The target was a gamma-glutamylcyclotransferase AIG2-like domain-containing protein: MSKTIVAVYGTLLSGLHNHTLLEMHPDEVKFLGKGLADFYAIMYSAGGFPILSFVEPEYRPVVELYEVGEKTLKLLDQLEGYPGWYDRQERNFIGQTGEKIRAFIYFQNHAQDLDVVPLGDWRKYREGGNR

The starting design was a 92-residue minibinder: MKLPVEKLPEKIRKGVEPRVPGLSEHDREVLERLIELYRENPEEGSNPYSLPKALYKLGLPQSKAEYFAYLILKAAGFTDKEIQKILDEAFQ

This is the structural model for those sequences.
């Protein structure tokens, strides 16, 4: 069956509360490492999760990259309300050893009037001070 | 204090062209059912940890349920850090 590579940057990151979706069908999931977007976007904070937007881009999002099978991709699409709520696009990423990786990333362009997550790094933002 | 479930920001309720689409008919039905649920169960309506799961169970995809919960909790005066803790724990 075909595999899909996804880049995650928010609640699906390792150790965060939705990561278990990437663990439900472990035989079809492979962690490929940390990555950096080879494109600019903006990341907003909605308190407990980020929202990625391509409108008014500023930083290169920091991500984790996973190869996933069809069962897992369906769970991710259900979480994100794709299609209709979040959308997803295939974009270029740079892996830990400099390799180019094409992966899907979830986004929505509707967000505004939210705090910007510096450097597009949600894990680091969560560790920061009181907002 | 009771959660102000009927008080989403006006720009979310009506939309702001061109970027913010506003509430769909399904979204409105979910919010109406949420108001009824909390009216029937006042203890739940005073518990901020119940909100994101209730929205999800009533028919929103989880990421949208978390977004509406964020908006409602902000309107109720919760800080981003408090909302982070609530969302981290609401589904587990």
């Amino acid at each position: 069956m075909s595999k899909t590579i996804v880049a995650v940057y928010g609640t699906l990151l390792s150790g965060l509360h939705n990561h278990t979706l990437l663990e439900m069908h472990p035989d079809e999931v492979k962690f490929l490492g940390k990555g950096l977007a080879d494109f600019y976007a903006i990341m907003y904070s909605a308190g407990g999760f980020p929202i990625l937007s391509f409108v008014e881009p500023e930083y290169r999002p920091v991500v984790e990259l996973y190869e996933v099978g069809e069962k897992t991709l369906k769970l991710l699409d259900q979480l994100e309300g794709y299609p209709g709520w979040y959308d997803r696009q295939e974009r270029n990423f740079i892996g830990q050893t400099g390799e180019k990786i094409r992966a899907f990333i979830y986004f929505q362009n509707h967000a505004q009037d939210l705090d910007v997550v510096p450097l597009g790094d949600w894990r680091k933002y969560r560790e920061g001070g009181n907002r | 204090m009771k959660l102000p479930v009927e008080k989403l920001p006006e720009k979310i309720r009506k939309g702001v062209e061109p970027r913010v689409p506003g509430l769909s008919e399904h979204d409105r039905e979910v919010l109406e059912r949420l108001i009824e649920l909390y009216r029937e169960n006042p203890e739940e309506g005073s518990n901020p940890y119940s909100l994101p799961k209730a929205l999800y169970k009533l028919g929103l995809p989880q990421s949208k349920a978390e977004y509406f919960a964020y908006l409602i909790l902000k309107a109720a005066g919760f800080t981003d850090k408090e909302i982070q803790k609530i969302l981290d724990e609401a589904f587990q």

The site consisted largely of target loops, with aromatic surface at Phe49 and Trp85, a small-residue stretch from Ala46 to Gly48, and polar groups at His17, Asn18 and Arg126. The binder met it mainly through its fifth and sixth helices, with further contacts from its first helix and the following loop. All structures and binding effects described here were computed, not measured. Each mutant was made from, and compared with, the best design so far, called the template.

E66Q caused a large predicted loss. In the fifth helix, the binder's Glu66 had hydrogen-bonded to target His17 and rested against target Phe49. Glutamine kept the aromatic contact but lost the bond, and a new hydrogen bond from binder Gln84 to target Asn130 did not compensate. Since the two side chains are nearly the same size, the carboxylate was probably what mattered.

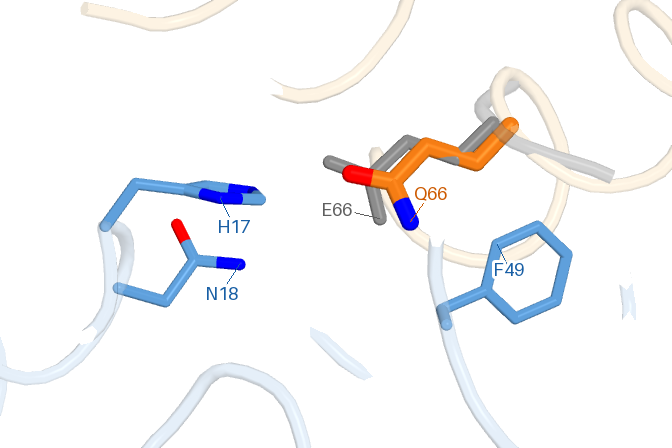
E66Q is shown with target His17, Asn18 and Phe49, the old side chain in gray, the new one in orange and target residues in blue. In every panel, a dashed line is a polar contact in that particular model; the text counts only contacts that most of the models share.

K64E was disfavored by the calculation. Lysine and glutamate at this fifth-helix position both lay against target Trp85, so the contacts did not explain the loss. An aromatic ring may suit a positive neighbor better than a negative one.

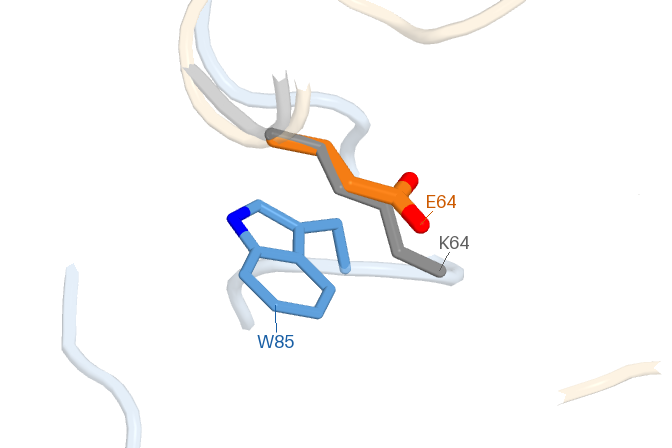
K64E is shown beside target Trp85.

V20E left predicted binding about the same. The binder's Val20, in the loop after the first helix, had only grazed target His110 and Gln112. Glutamate still brushed His110, and binder Arg19 gained a contact with that histidine, to no evident benefit.

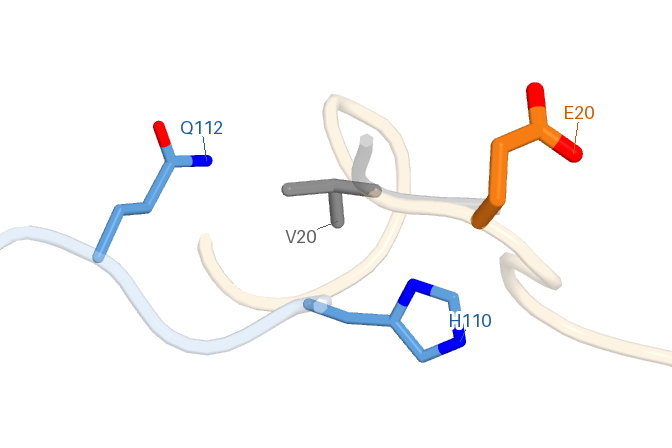
V20E is shown with target His110 and Gln112.

With V20L, the modelled interface neither improved nor deteriorated appreciably. Leucine exchanged valine's glancing contacts for packing against target Trp85. Since both a charged and a larger hydrophobic replacement were tolerated, this position probably contributed little.

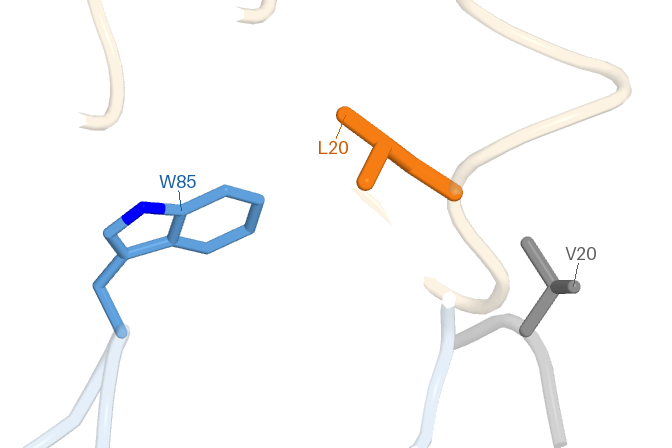
V20L is shown beside target Trp85, with the old binder laid onto the new pose.

R19W was predicted to impair binding severely. From the first helix, binder Arg19 had leaned on target Val55 and hydrogen-bonded to the backbone of target Asn109 and Ala111. Tryptophan lay against target Gln112 and Asp113 instead. Its rigid ring apparently could not replace a long, flexible donor suited to reaching backbone carbonyls.

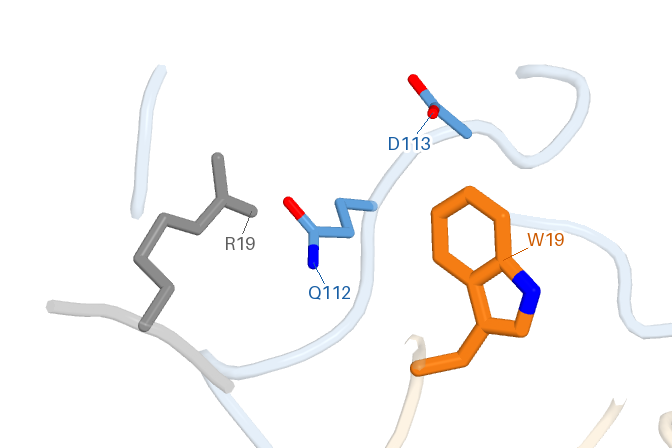
R19W is shown with target Gln112 and Asp113, the old binder superimposed on the new pose.

The modelled interface deteriorated with D80H. The binder's Asp80, in the sixth helix, had sat against target Gly47, close to the like charge of target Asp115. Histidine removed that pairing and touched target Ser45 as well as Gly47, while binder Lys74 gained a hydrogen bond to the backbone of target Asp113. However, binder Tyr70 and Gln84 lost their packing on target Gly47 and Gly48, respectively, suggesting that the ring disturbed the fit along this loop.

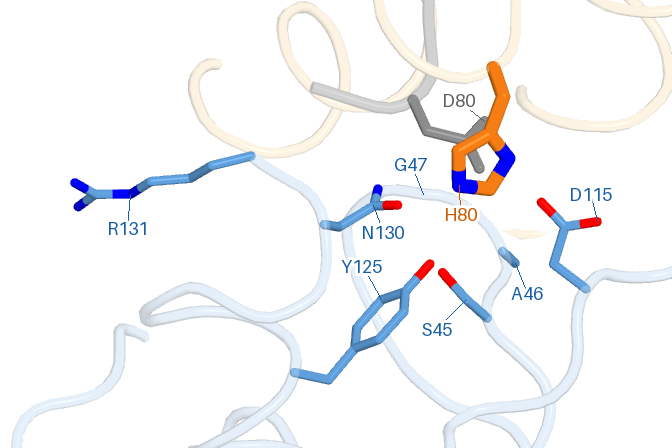
D80H is shown among target residues including Ser45, Ala46, Gly47 and Asp115.

S63R brought a predicted loss. In the fifth helix, binder Ser63 had hydrogen-bonded to target Trp85 and the backbone of target Leu79 and Glu80. Arginine kept the backbone-to-backbone bond with Leu79, packed more widely, formed a salt bridge with Glu80 and bonded to target Thr11. Yet serine's other hydrogen bonds disappeared, as did those from binder Gln62 to target Asn18 and binder Glu66 to target His17. The added bulk seemingly cost more in this polar network than it returned.

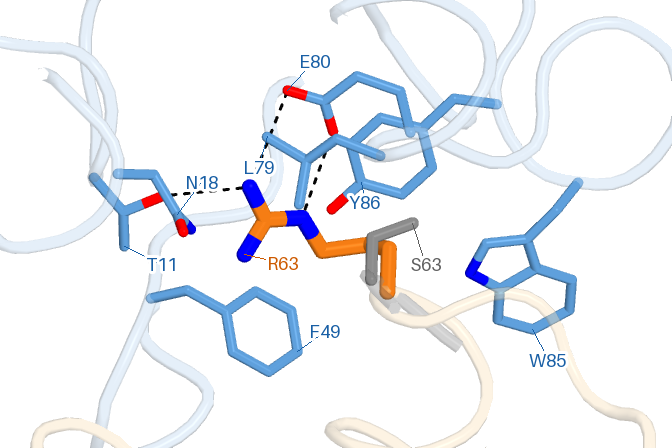
S63R is shown with target Thr11, Asn18, Phe49, Leu79, Glu80, Trp85 and Tyr86.

K81D made little difference to the calculation. The binder's Lys81, in the sixth helix, had skimmed Gly128, Gly129 and Arg131 at the target's C-terminus. Aspartate kept only a faint contact with Arg131, perhaps too loose for the opposite charges to help.

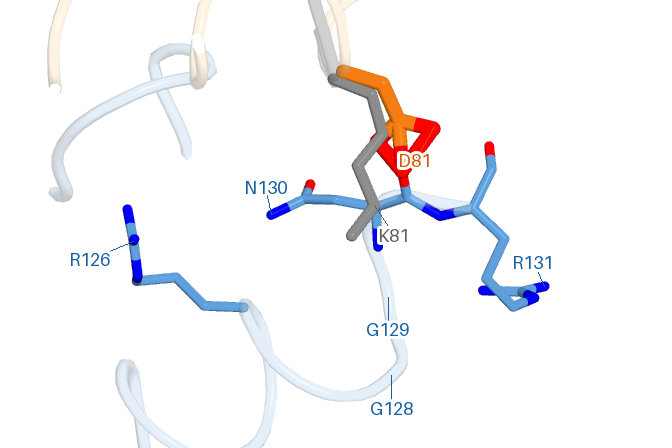
K81D is shown near target Arg126 and Gly128 through Arg131.

The calculation disfavored E66M. Methionine preserved the contact with target Phe49 but gave up the hydrogen bond to target His17, and binder Asp80 came away from target Gly47. The penalty was smaller than with glutamine, possibly because a flexible hydrophobic chain suits the phenyl ring better.

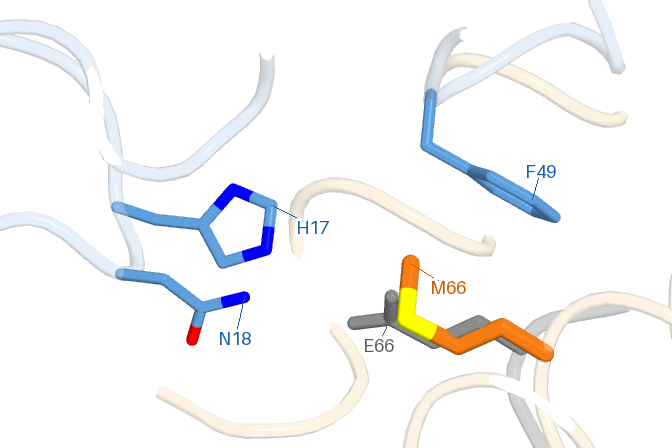
E66M is shown with target His17, Asn18 and Phe49.

E66V made the modelled interface deteriorate sharply. Valine also touched target Phe49, but its short, nonpolar side chain could not bond to target His17. Contact with the aromatic ring alone appeared insufficient.

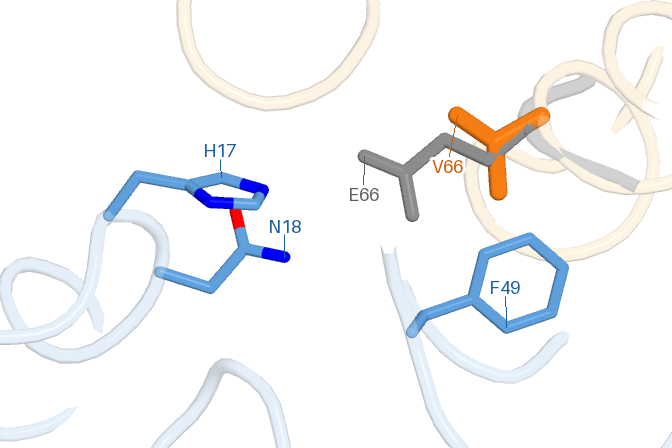
E66V is shown beside target His17, Asn18 and Phe49.

Q62N was strongly disfavored by the calculation. The binder's Gln62, in the fifth helix, had packed against target Leu79 and hydrogen-bonded to target Asn18. Asparagine retained only the packing. It carries the same amide on a chain one methylene shorter, so inadequate reach was the likely cause.

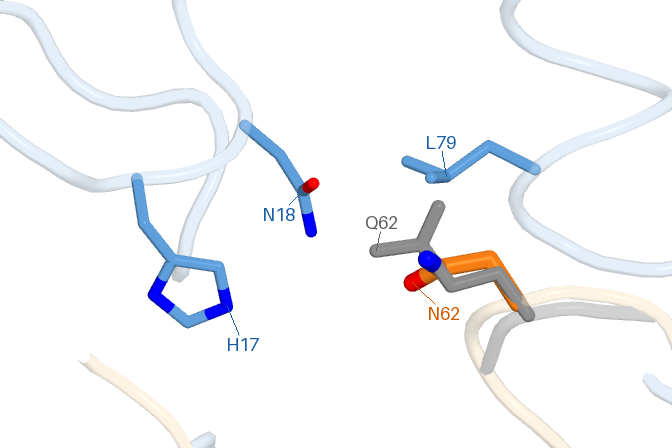
Q62N is shown with target His17, Asn18 and Leu79.

K81L produced a predicted gain, and this mutant became the template. Like lysine, leucine made only glancing contact with the target's tail, now at Asn130 and Arg131, so the contacts offered no clear explanation. Removing a positive charge was unlikely to be the whole reason, since aspartate had done that without benefit. Leucine's hydrophobicity or preference for helices may have contributed.

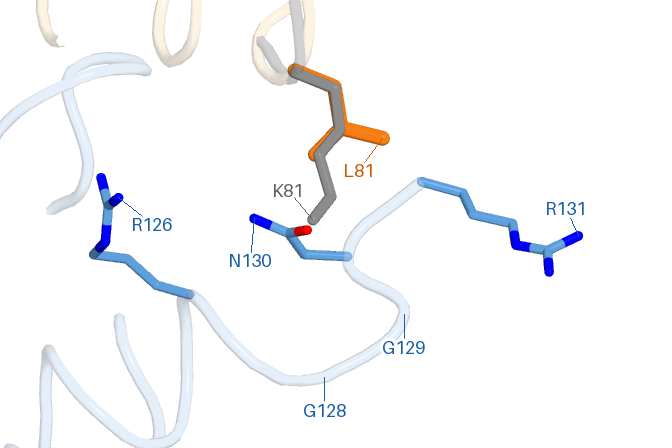
K81L is shown near target Arg126 and Gly128 through Arg131.

E66V, made on the template carrying K81L, again gave a large predicted loss. Valine stayed against target Phe49 without the bond to target His17, while binder Gln84 took over from binder Asp80 against target Gly47. The preference for glutamate thus held in both backgrounds.

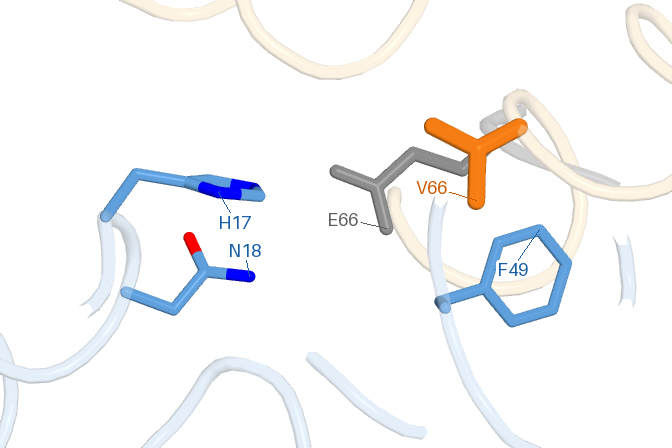
E66V in the K81L template is shown with target His17, Asn18 and Phe49.

K11E was essentially neutral for predicted binding. The binder's Lys11, in the first helix, had formed a salt bridge with target Asp113 in the starting design, but in this template it only brushed target Gln112 and Asp113. Glutamate made no lasting contact, suggesting that the interface did not depend on this position.

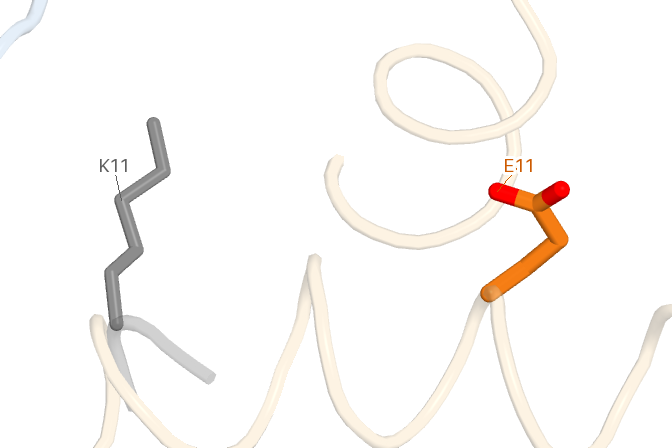
K11E is shown with the old binder laid onto the new pose and no target residue close enough to be drawn.

Q84Y was predicted to impair binding greatly. In the sixth helix, binder Gln84 had fitted against target Gly48 and Arg126. The mutant could not be placed reliably on the target, leaving tyrosine's contacts unknown. Its ring may have been too bulky for that space.

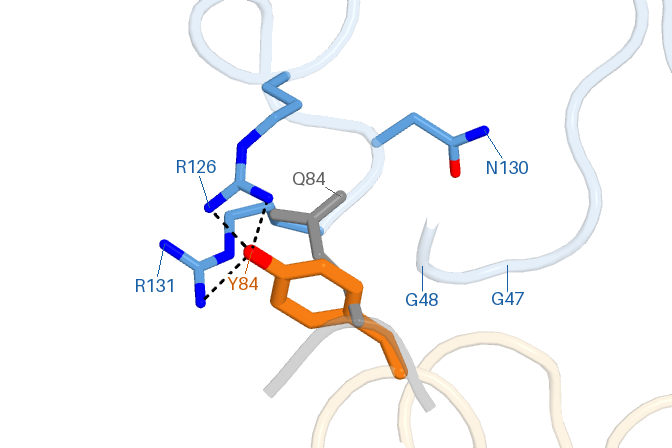
Q84Y is shown with target Gly47, Gly48, Arg126, Asn130 and Arg131.

The modelled interface improved with G15T, which was carried forward. Neither glycine nor threonine at this first-helix position made persistent contact with the target, but binder Pro21 gained packing against target Trp85. The effect was probably indirect, with a less flexible residue perhaps helping to position the following loop.

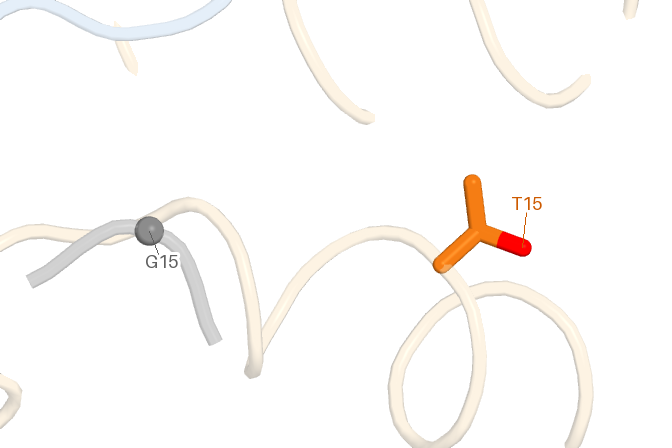
G15T is shown with the old binder superimposed on the new pose and no target residue near enough to be drawn.

The best design was G15T+K81L: MKLPVEKLPEKIRKTVEPRVPGLSEHDREVLERLIELYRENPEEGSNPYSLPKALYKLGLPQSKAEYFAYLILKAAGFTDLEIQKILDEAFQ

It showed a large predicted gain over the start, and its interface was modelled with confidence. The fifth helix kept its original contacts. Besides the new packing of binder Pro21, binder Asp80 now touched target Arg131, and binder Gln84 hydrogen-bonded to that arginine. Binder Lys11 and Arg19 no longer made firm contacts, and binder Asp88 kept its salt bridge with target Arg126 but not its hydrogen bond to target His17.

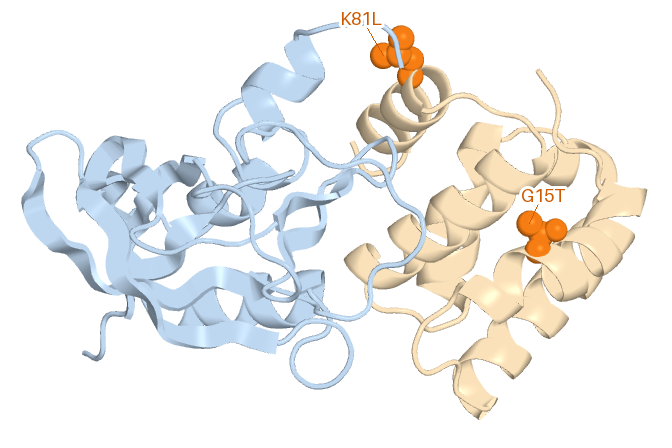
The final complex is shown with the target in pale blue, the binder in pale orange and the side chains changed by G15T+K81L as orange spheres.

Overall, the predictions favored precisely sized polar side chains on the binder's fifth helix: a carboxylate at Glu66 for target His17, a full-length amide at Gln62 for target Asn18, and a small hydroxyl at Ser63 beside target Leu79, Glu80 and Trp85. Binder Tyr67, Tyr70 and Leu87 supplied packing around target Phe49 and its loop, though they, like Asp88, were never varied. Lysine was preferred to glutamate at binder position 64, and arginine to tryptophan at 19. The calculation disfavored rings at binder positions 80 and 84, against the target's glycines, and replacements that traded established hydrogen bonds for bulk. What it favored was keeping the central contacts intact and adjusting their surroundings, with threonine at binder position 15 and leucine at 81.